# Nanobody Variants Against a Bacterial Topoisomerase II

A phenylalanine sits on a strand of this gammaproteobacterial topoisomerase II, in a site that also includes an arginine- and lysine-bearing strand, a helix histidine and a short polar loop.

Target sequence: MPSLVLEISLTADEFLAVYQGRANRVLLRSRDGRKVSLPAHHLRPHLGHGGVRGTFQLDFSADGQLLSLRRLA

Starting nanobody: EVQLVESGGGVVQPGGSLRLSCAASGFTISEFVMYWYRQAAGIERELIARIDLDGSTRYVDSVKGRFTISRDNSENTMYLQMNSLRAEDTGLYYCAKDAYGVDDDDPNVWGQGTLVTVSS

Predicted structure:
């Protein structure tokens, strides 16, 4: 199962500005250097007191459809 | 199930035009970065055009000004309008898709290809 690991560190203000903005997409880079533009709503459940922070995994089907976004740490 | 089916290839004289289509099923094309690649005999596939989620486009220099990538989200179909065709444009043309959210010119799903031959 193909996957990407994301190191995310967004303050609450940074996340909310994107989440409420017109495009609603967060620009990220995976650990192995791939560029990712993720709709912010995928990260909303992970918004905490200090923003969205941690190591996350995007899991994909063989055809590249999103299966899950999971916090690893 | 995800499929990409190219059509519209054929034989055309230098200076001519063709419009290629890429019919997508099993996903919504506006949610993914979509590409056209081409492959001439004996060489690697070459990225020639891409269209981003917001509709912005990029082209390799050799086709800039001559080719236009576009999509029709209501038909879930991507297009490549090719004008001022040259002999060096001869090859197999593939549409391709990235994984969800990925934006790095390394697509993971490919169509079967449609042949374009530019000859007098």
């Amino acid at each position: 199962m193909p996957s990407l690991v994301l190191e995310i560190s967004l303050t609450a203000d940074e996340f909310l500005a994107v989440y409420q903005g017109r495009a609603n997409r967060v620009l990220l880079r995976s650990r192995d250097g791939r560029k990712v533009s993720l709709p912010a709503h995928h990260l909303r459940p992970h918004l905490g007191h200090g923003g969205v922070r941690g190591t996350f995994q995007l899991d994909f089907s063989a055809d590249g459809q999103l299966l899950s976004l999971r916090r690893l740490a | 199930e995800v499929q990409l089916v190219e059509s519209g290839g054929g034989v055309v004289q230098p200076g001519g035009s063709l419009r290629l289509s890429c019919a997508a099923s099993g996903f919504t094309i506006s949610e993914f970065v979509m590409y056209w690649y081409r492959q001439a005999a004996g060489i690697e596939r070459e990225l020639i055009a891409r269209i981003d989620l917001d509709g912005s486009t990029r082209y390799v220099d050799s086709v800039k000004g001559r080719f236009t990538i576009s999509r029709d989200n209501s038909e879930n179909t991507m297009y490549l309008q090719m004008n001022s065709l040259r002999a060096e444009d001869t090859g197999l043309y593939y549409c391709a898709k990235d994984a969800y959210g990925v934006d790095d010119d390394d697509p993971n799903v490919w169509g079967q290809g449609t042949l374009v031959t530019v000859s007098s």

All structures and binding outcomes here are computed predictions, not measurements. Numbering runs sequentially along each chain rather than following an antibody scheme. Mutations always belong to the nanobody, and each variant is compared with the parent, the best design so far.

## 1. G101N/D103W

Owing to G101N/D103W, the complex is predicted to weaken. In the parent, CDR3 residues G101 and D103 form backbone hydrogen bonds with target S37 and K35, respectively, aligning the loop with a target strand. The variant has no reliable binding pose. Added bulk may disturb this pairing, although the two mutations cannot be judged separately.

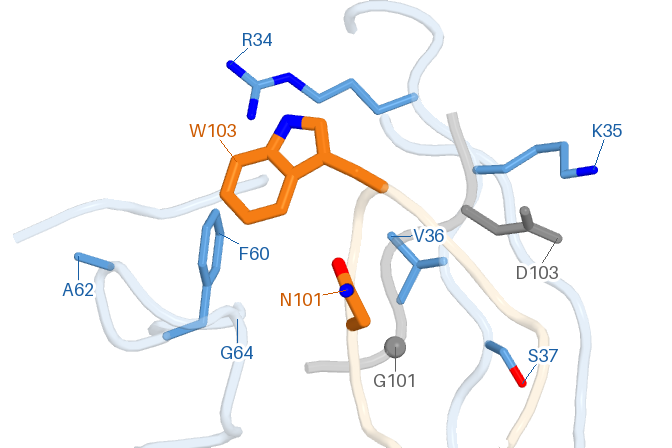
G101N/D103W near target K35, V36 and S37, with old side chains gray, new ones orange and target residues blue. Each close-up shows one of several predicted models, with close polar atoms joined by dashes; some don't hold up in repeat predictions, and the text doesn't count them.

## 2. Y100R

Y100R appears to impair predicted binding. In CDR3, Y100 rests against target P39, H42, F60 and L66, hydrogen-bonds to that histidine, and pairs its backbone with target G64. With arginine, the nanobody's placement becomes uncertain. A flexible, charged chain is probably a poor substitute for a ring on this largely nonpolar surface.

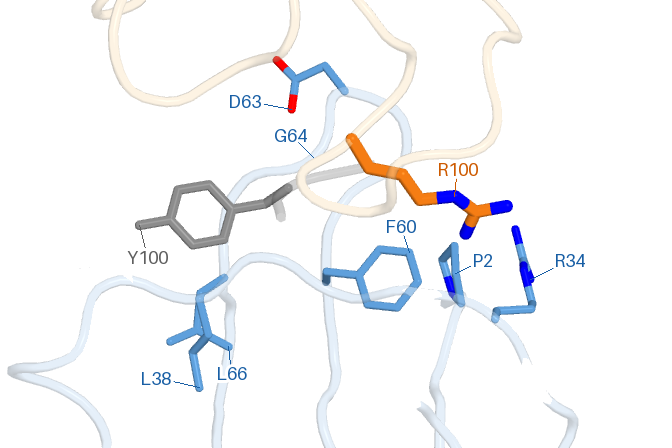
Y100R with target L38, F60, G64 and L66.

## 3. L53F

For L53F, the computed verdict is strongly favorable. The CDR2 leucine touches target R25, whereas phenylalanine keeps that contact and also reaches target S37. A broad, flat ring can lie along an arginine side chain and plausibly covers these strand residues more fully. L53F is carried forward.

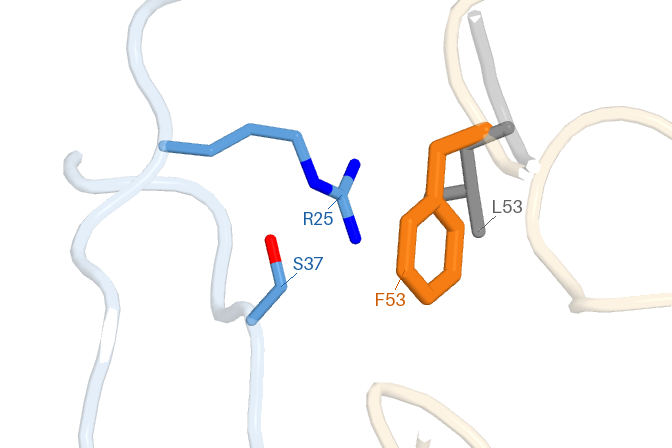
L53F beside target R25 and S37.

## 4. V102Y

With V102Y, the modelled complex weakens greatly. The parent's CDR3 valine lies against target M1, but the variant cannot be placed with confidence. Position 102 falls between the residues that pair with the target strand, where a compact, β-branched side chain may help keep the backbone extended.

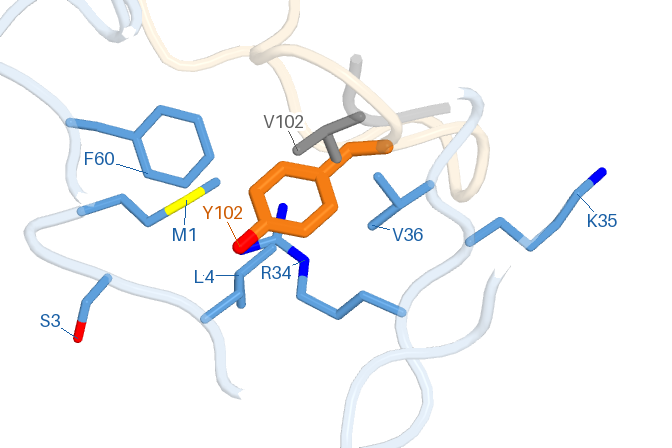
V102Y laid onto the parent's pose, near target M1, L4, R34 and F60.

## 5. Y100N

Y100N is predicted to impair binding severely. In this parent, the tyrosine contacts target L38, P39, H42 and L66, and hydrogen-bonds to target H42 and G64. No dependable pose emerges with asparagine, which can form hydrogen bonds but is probably too short and polar to cover the patch.

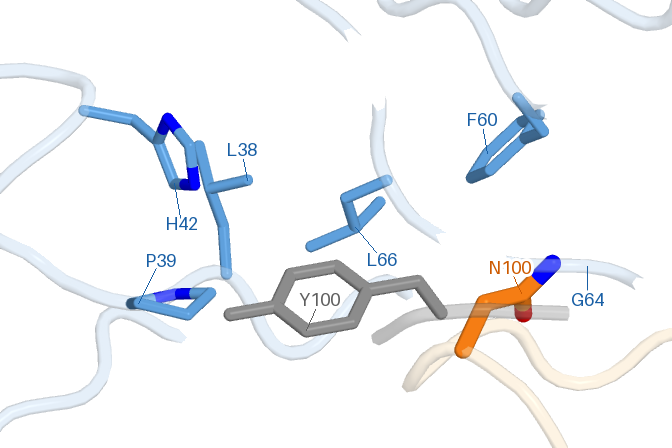
Y100N among target L38, P39, H42 and L66.

## 6. N108V

Looking at N108V, the predicted effect is favorable. N108 in CDR3 hydrogen-bonds to the backbone of target A62, while valine only grazes target M1, D63 and G64. Trading a hydrogen bond for such light contact does not readily explain the gain. N108V joins L53F in the parent.

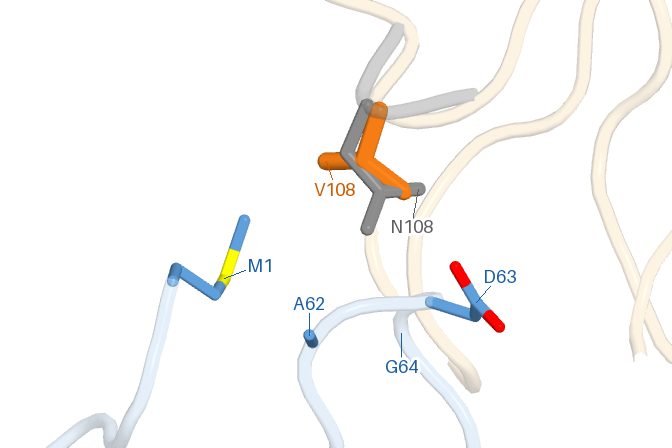
N108V near target M1, A62, D63 and G64.

## 7. G101H

Owing to G101H, the complex is expected to weaken sharply. The glycine pairs its backbone with target S37, and the histidine variant finds no convincing pose. Together with variant 1, this suggests that the close approach to the strand needs glycine's small size or conformational freedom.

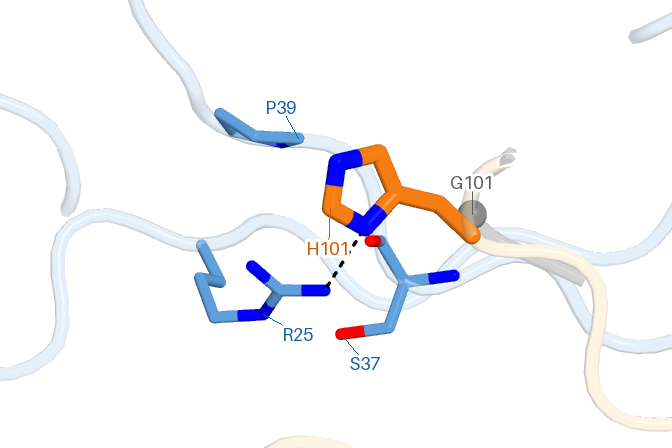
G101H with target R25, S37 and P39.

## 8. V102Y

V102Y, now on the parent carrying N108V, appears to impair modelled binding. Valine touches only target M1, while tyrosine also reaches target L4, R34, V36 and F60. However, nanobody A99 and Y100 lose contact with target F60, and nanobody D103 loses its backbone bond to target K35. The ring seems to gain its contacts by displacing more useful ones.

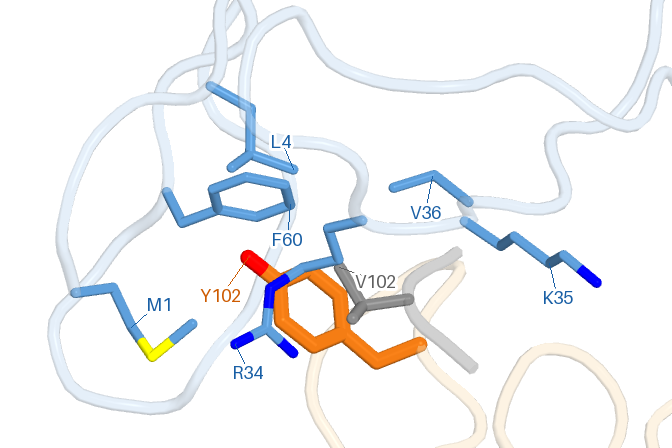
V102Y among target M1, L4, R34, V36 and F60.

## 9. F32K/K97T

For F32K/K97T, the computed verdict is strongly unfavorable. In the parent, CDR1 residue F32 leans on target Q65, and CDR3 residue K97 hydrogen-bonds to that glutamine and the backbone of target D63. The variant's pose is uncertain. Threonine probably lacks the reach for these bonds, but losing the ring could also matter.

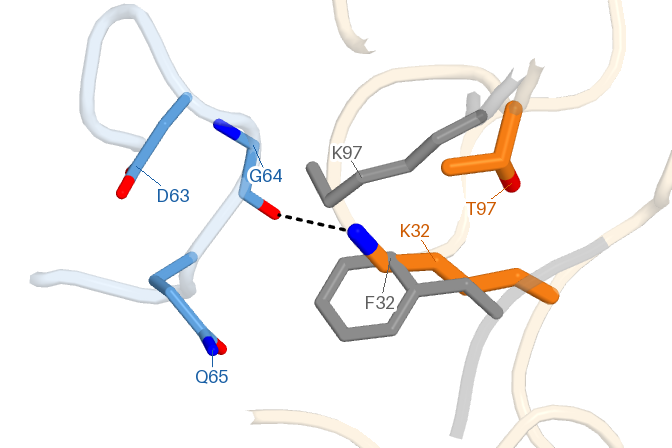
F32K/K97T beside target D63, G64 and Q65.

## 10. F32T/V102W

With F32T/V102W, the predicted complex weakens greatly. Nanobody F32 and V102 contact target Q65 and M1, respectively, and replacing both leaves no trustworthy pose. Crowding by tryptophan would fit the V102Y results, although its effect is not isolated here.

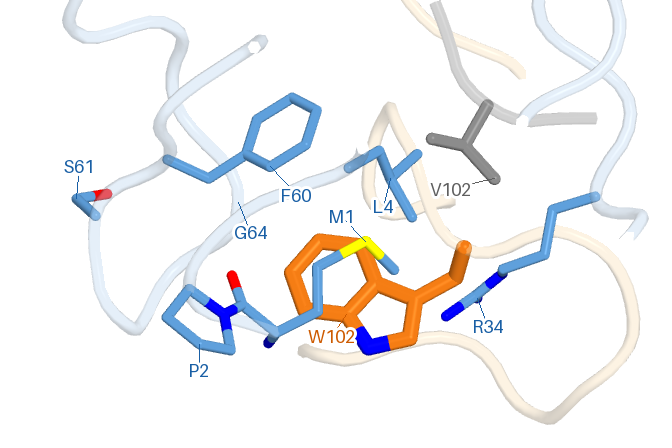
V102W laid onto the parent's pose, near target M1, L4, R34 and F60.

## 11. D103W/D106E

D103W/D106E is expected to impair binding severely. Tryptophan keeps the backbone bond and packing with target K35 and adds contact with target V36, but gives up the aspartate's salt bridge to the lysine. Glutamate at CDR3 position 106 preserves a salt bridge to target R34. The lost charge pair is a plausible cause, though either mutation may contribute.

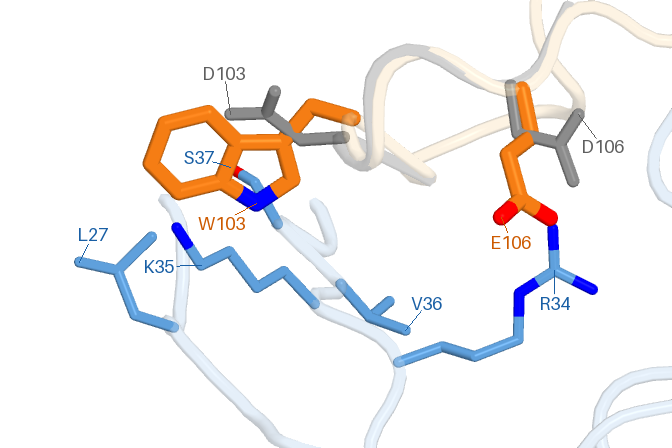
D103W/D106E along target R34, K35 and V36.

## 12. Y100N

Looking at Y100N on the current parent, the prediction is again strongly unfavorable. Tyrosine here spans target L38, P39, H42, F60 and L66, while asparagine yields no reliable arrangement. The need for the ring apparently persists with N108V present.

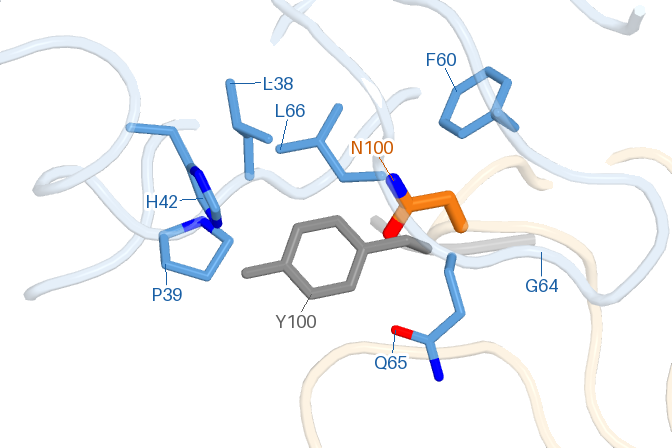
Y100N with target L38, P39, H42, F60 and L66.

## 13. D104Y

Owing to D104Y, the modelled complex becomes much weaker. D104 in CDR3 forms a salt bridge with target R34, and the variant cannot be positioned reliably. Tyrosine removes the complementary charge and adds bulk, either of which could unsettle this part of the loop.

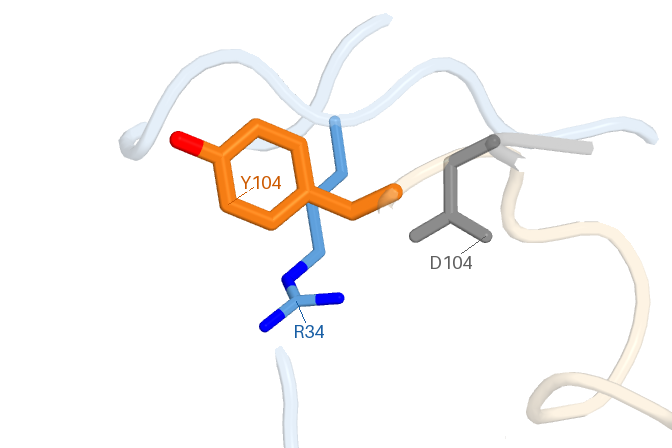
D104Y beside target R34.

## 14. F32Y/D106S

F32Y/D106S appears to leave predicted binding about the same. Tyrosine replaces packing against target Q65 with a hydrogen bond, while nanobody K97 loses its own bond to that residue. Serine gives up the salt bridge to target R34 and only brushes it. These changes may be minor or may offset each other, and the parent is retained.

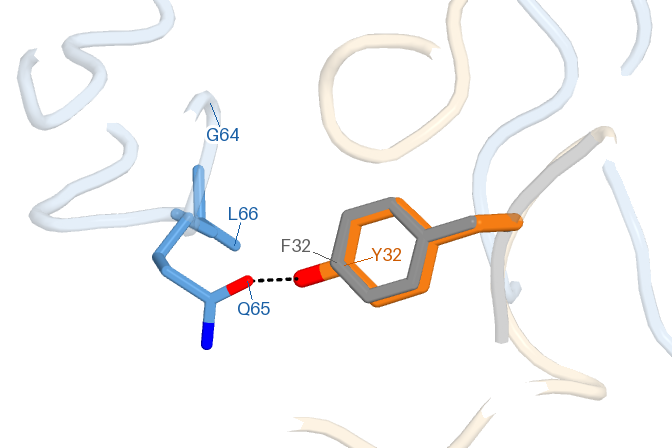
F32Y near target G64, Q65 and L66.

## 15. F32Q/D106I

For F32Q/D106I, the computed verdict is strongly unfavorable. Neither new residue holds a lasting contact, so the packing against target Q65 and this salt bridge to target R34 disappear. Nanobody K97 also loses its bond to target Q65, and nanobody Y100 slips off target F60. Comparison with variant 14 suggests that a ring at 32, a polar residue at 106, or both help seat the interface.

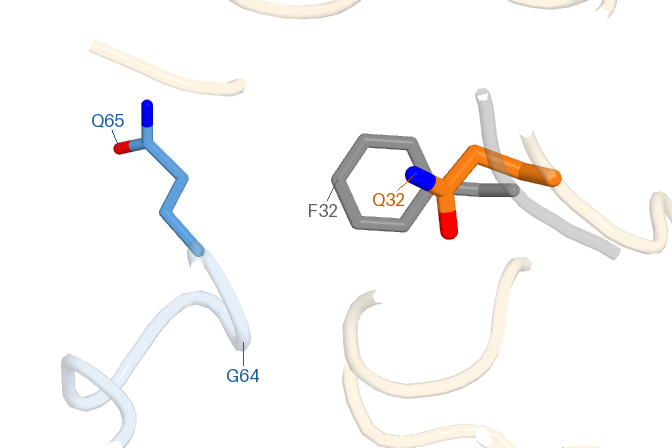
F32Q near target G64 and Q65.

## 16. D98N/A99F

With D98N/A99F, the complex is predicted to strengthen. In CDR3, A99 touches target M1, F60 and G64; phenylalanine keeps the latter two and meets target P2 in place of the methionine. D98 has no stable contact, and asparagine merely skims target R34. The gain comes even though nanobody Y100 and D103 lose packing against target L38 and K35, respectively. Fuller nonpolar packing at 99 is a reasonable explanation, but neither mutation is tested alone. Both are kept.

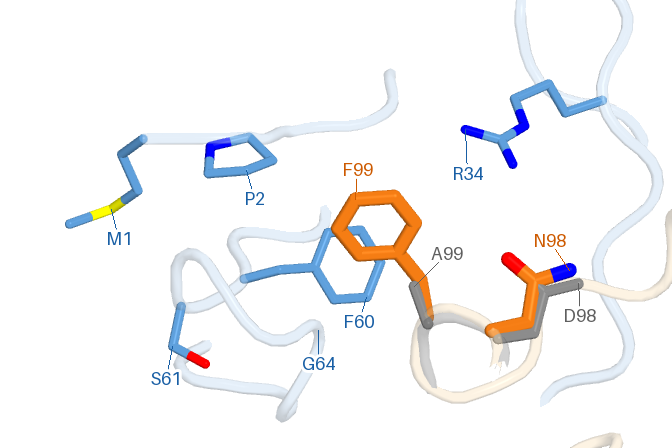
D98N/A99F with target P2, R34, F60 and G64.

## The resulting design

The best design carries L53F/D98N/A99F/N108V. Its interface is modelled with confidence, and it is predicted to bind far better than the starting nanobody.

Final sequence: EVQLVESGGGVVQPGGSLRLSCAASGFTISEFVMYWYRQAAGIERELIARIDFDGSTRYVDSVKGRFTISRDNSENTMYLQMNSLRAEDTGLYYCAKNFYGVDDDDPVVWGQGTLVTVSS

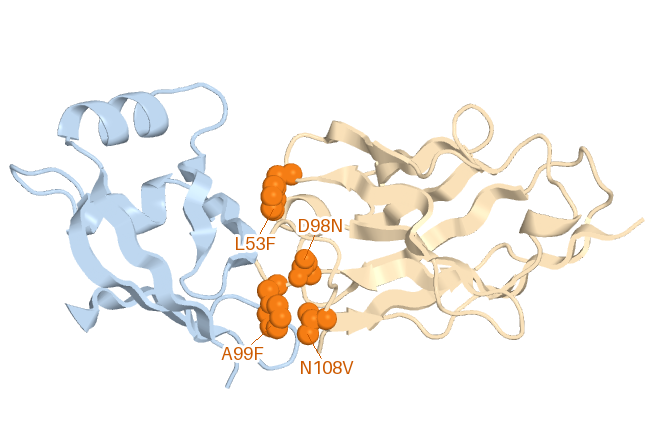
The whole final complex, with the target pale blue, the nanobody pale orange and side chains that differ from the start as orange spheres.

## What this target wants from a binder

The predictions favor an interface carried by CDR3, with aromatic rings at particular positions. Nanobody Y100 covers the patch around target P39, H42, F60 and L66, and neither arginine nor asparagine replaces it. Nanobody F99, favored together with N98, meets target P2 and F60, while F53 in CDR2 covers target R25 and S37.

Along the target strand from R34 to S37, the models prefer compact and acidic nanobody residues: glycine at 101, valine at 102, and aspartates at 103 and 104. At the target loop from D63 to Q65, they favor keeping a ring at nanobody position 32 and lysine at 97, although that evidence comes from paired mutations. Valine is preferred to asparagine at 108, for unclear reasons.

The changes to avoid are those that remove the ring at 100 or put bulky aromatics at 101 through 104. Even where such a side chain touches more of the target, predicted binding falls, probably because backbone pairing, charge pairing or a neighbor's packing is sacrificed.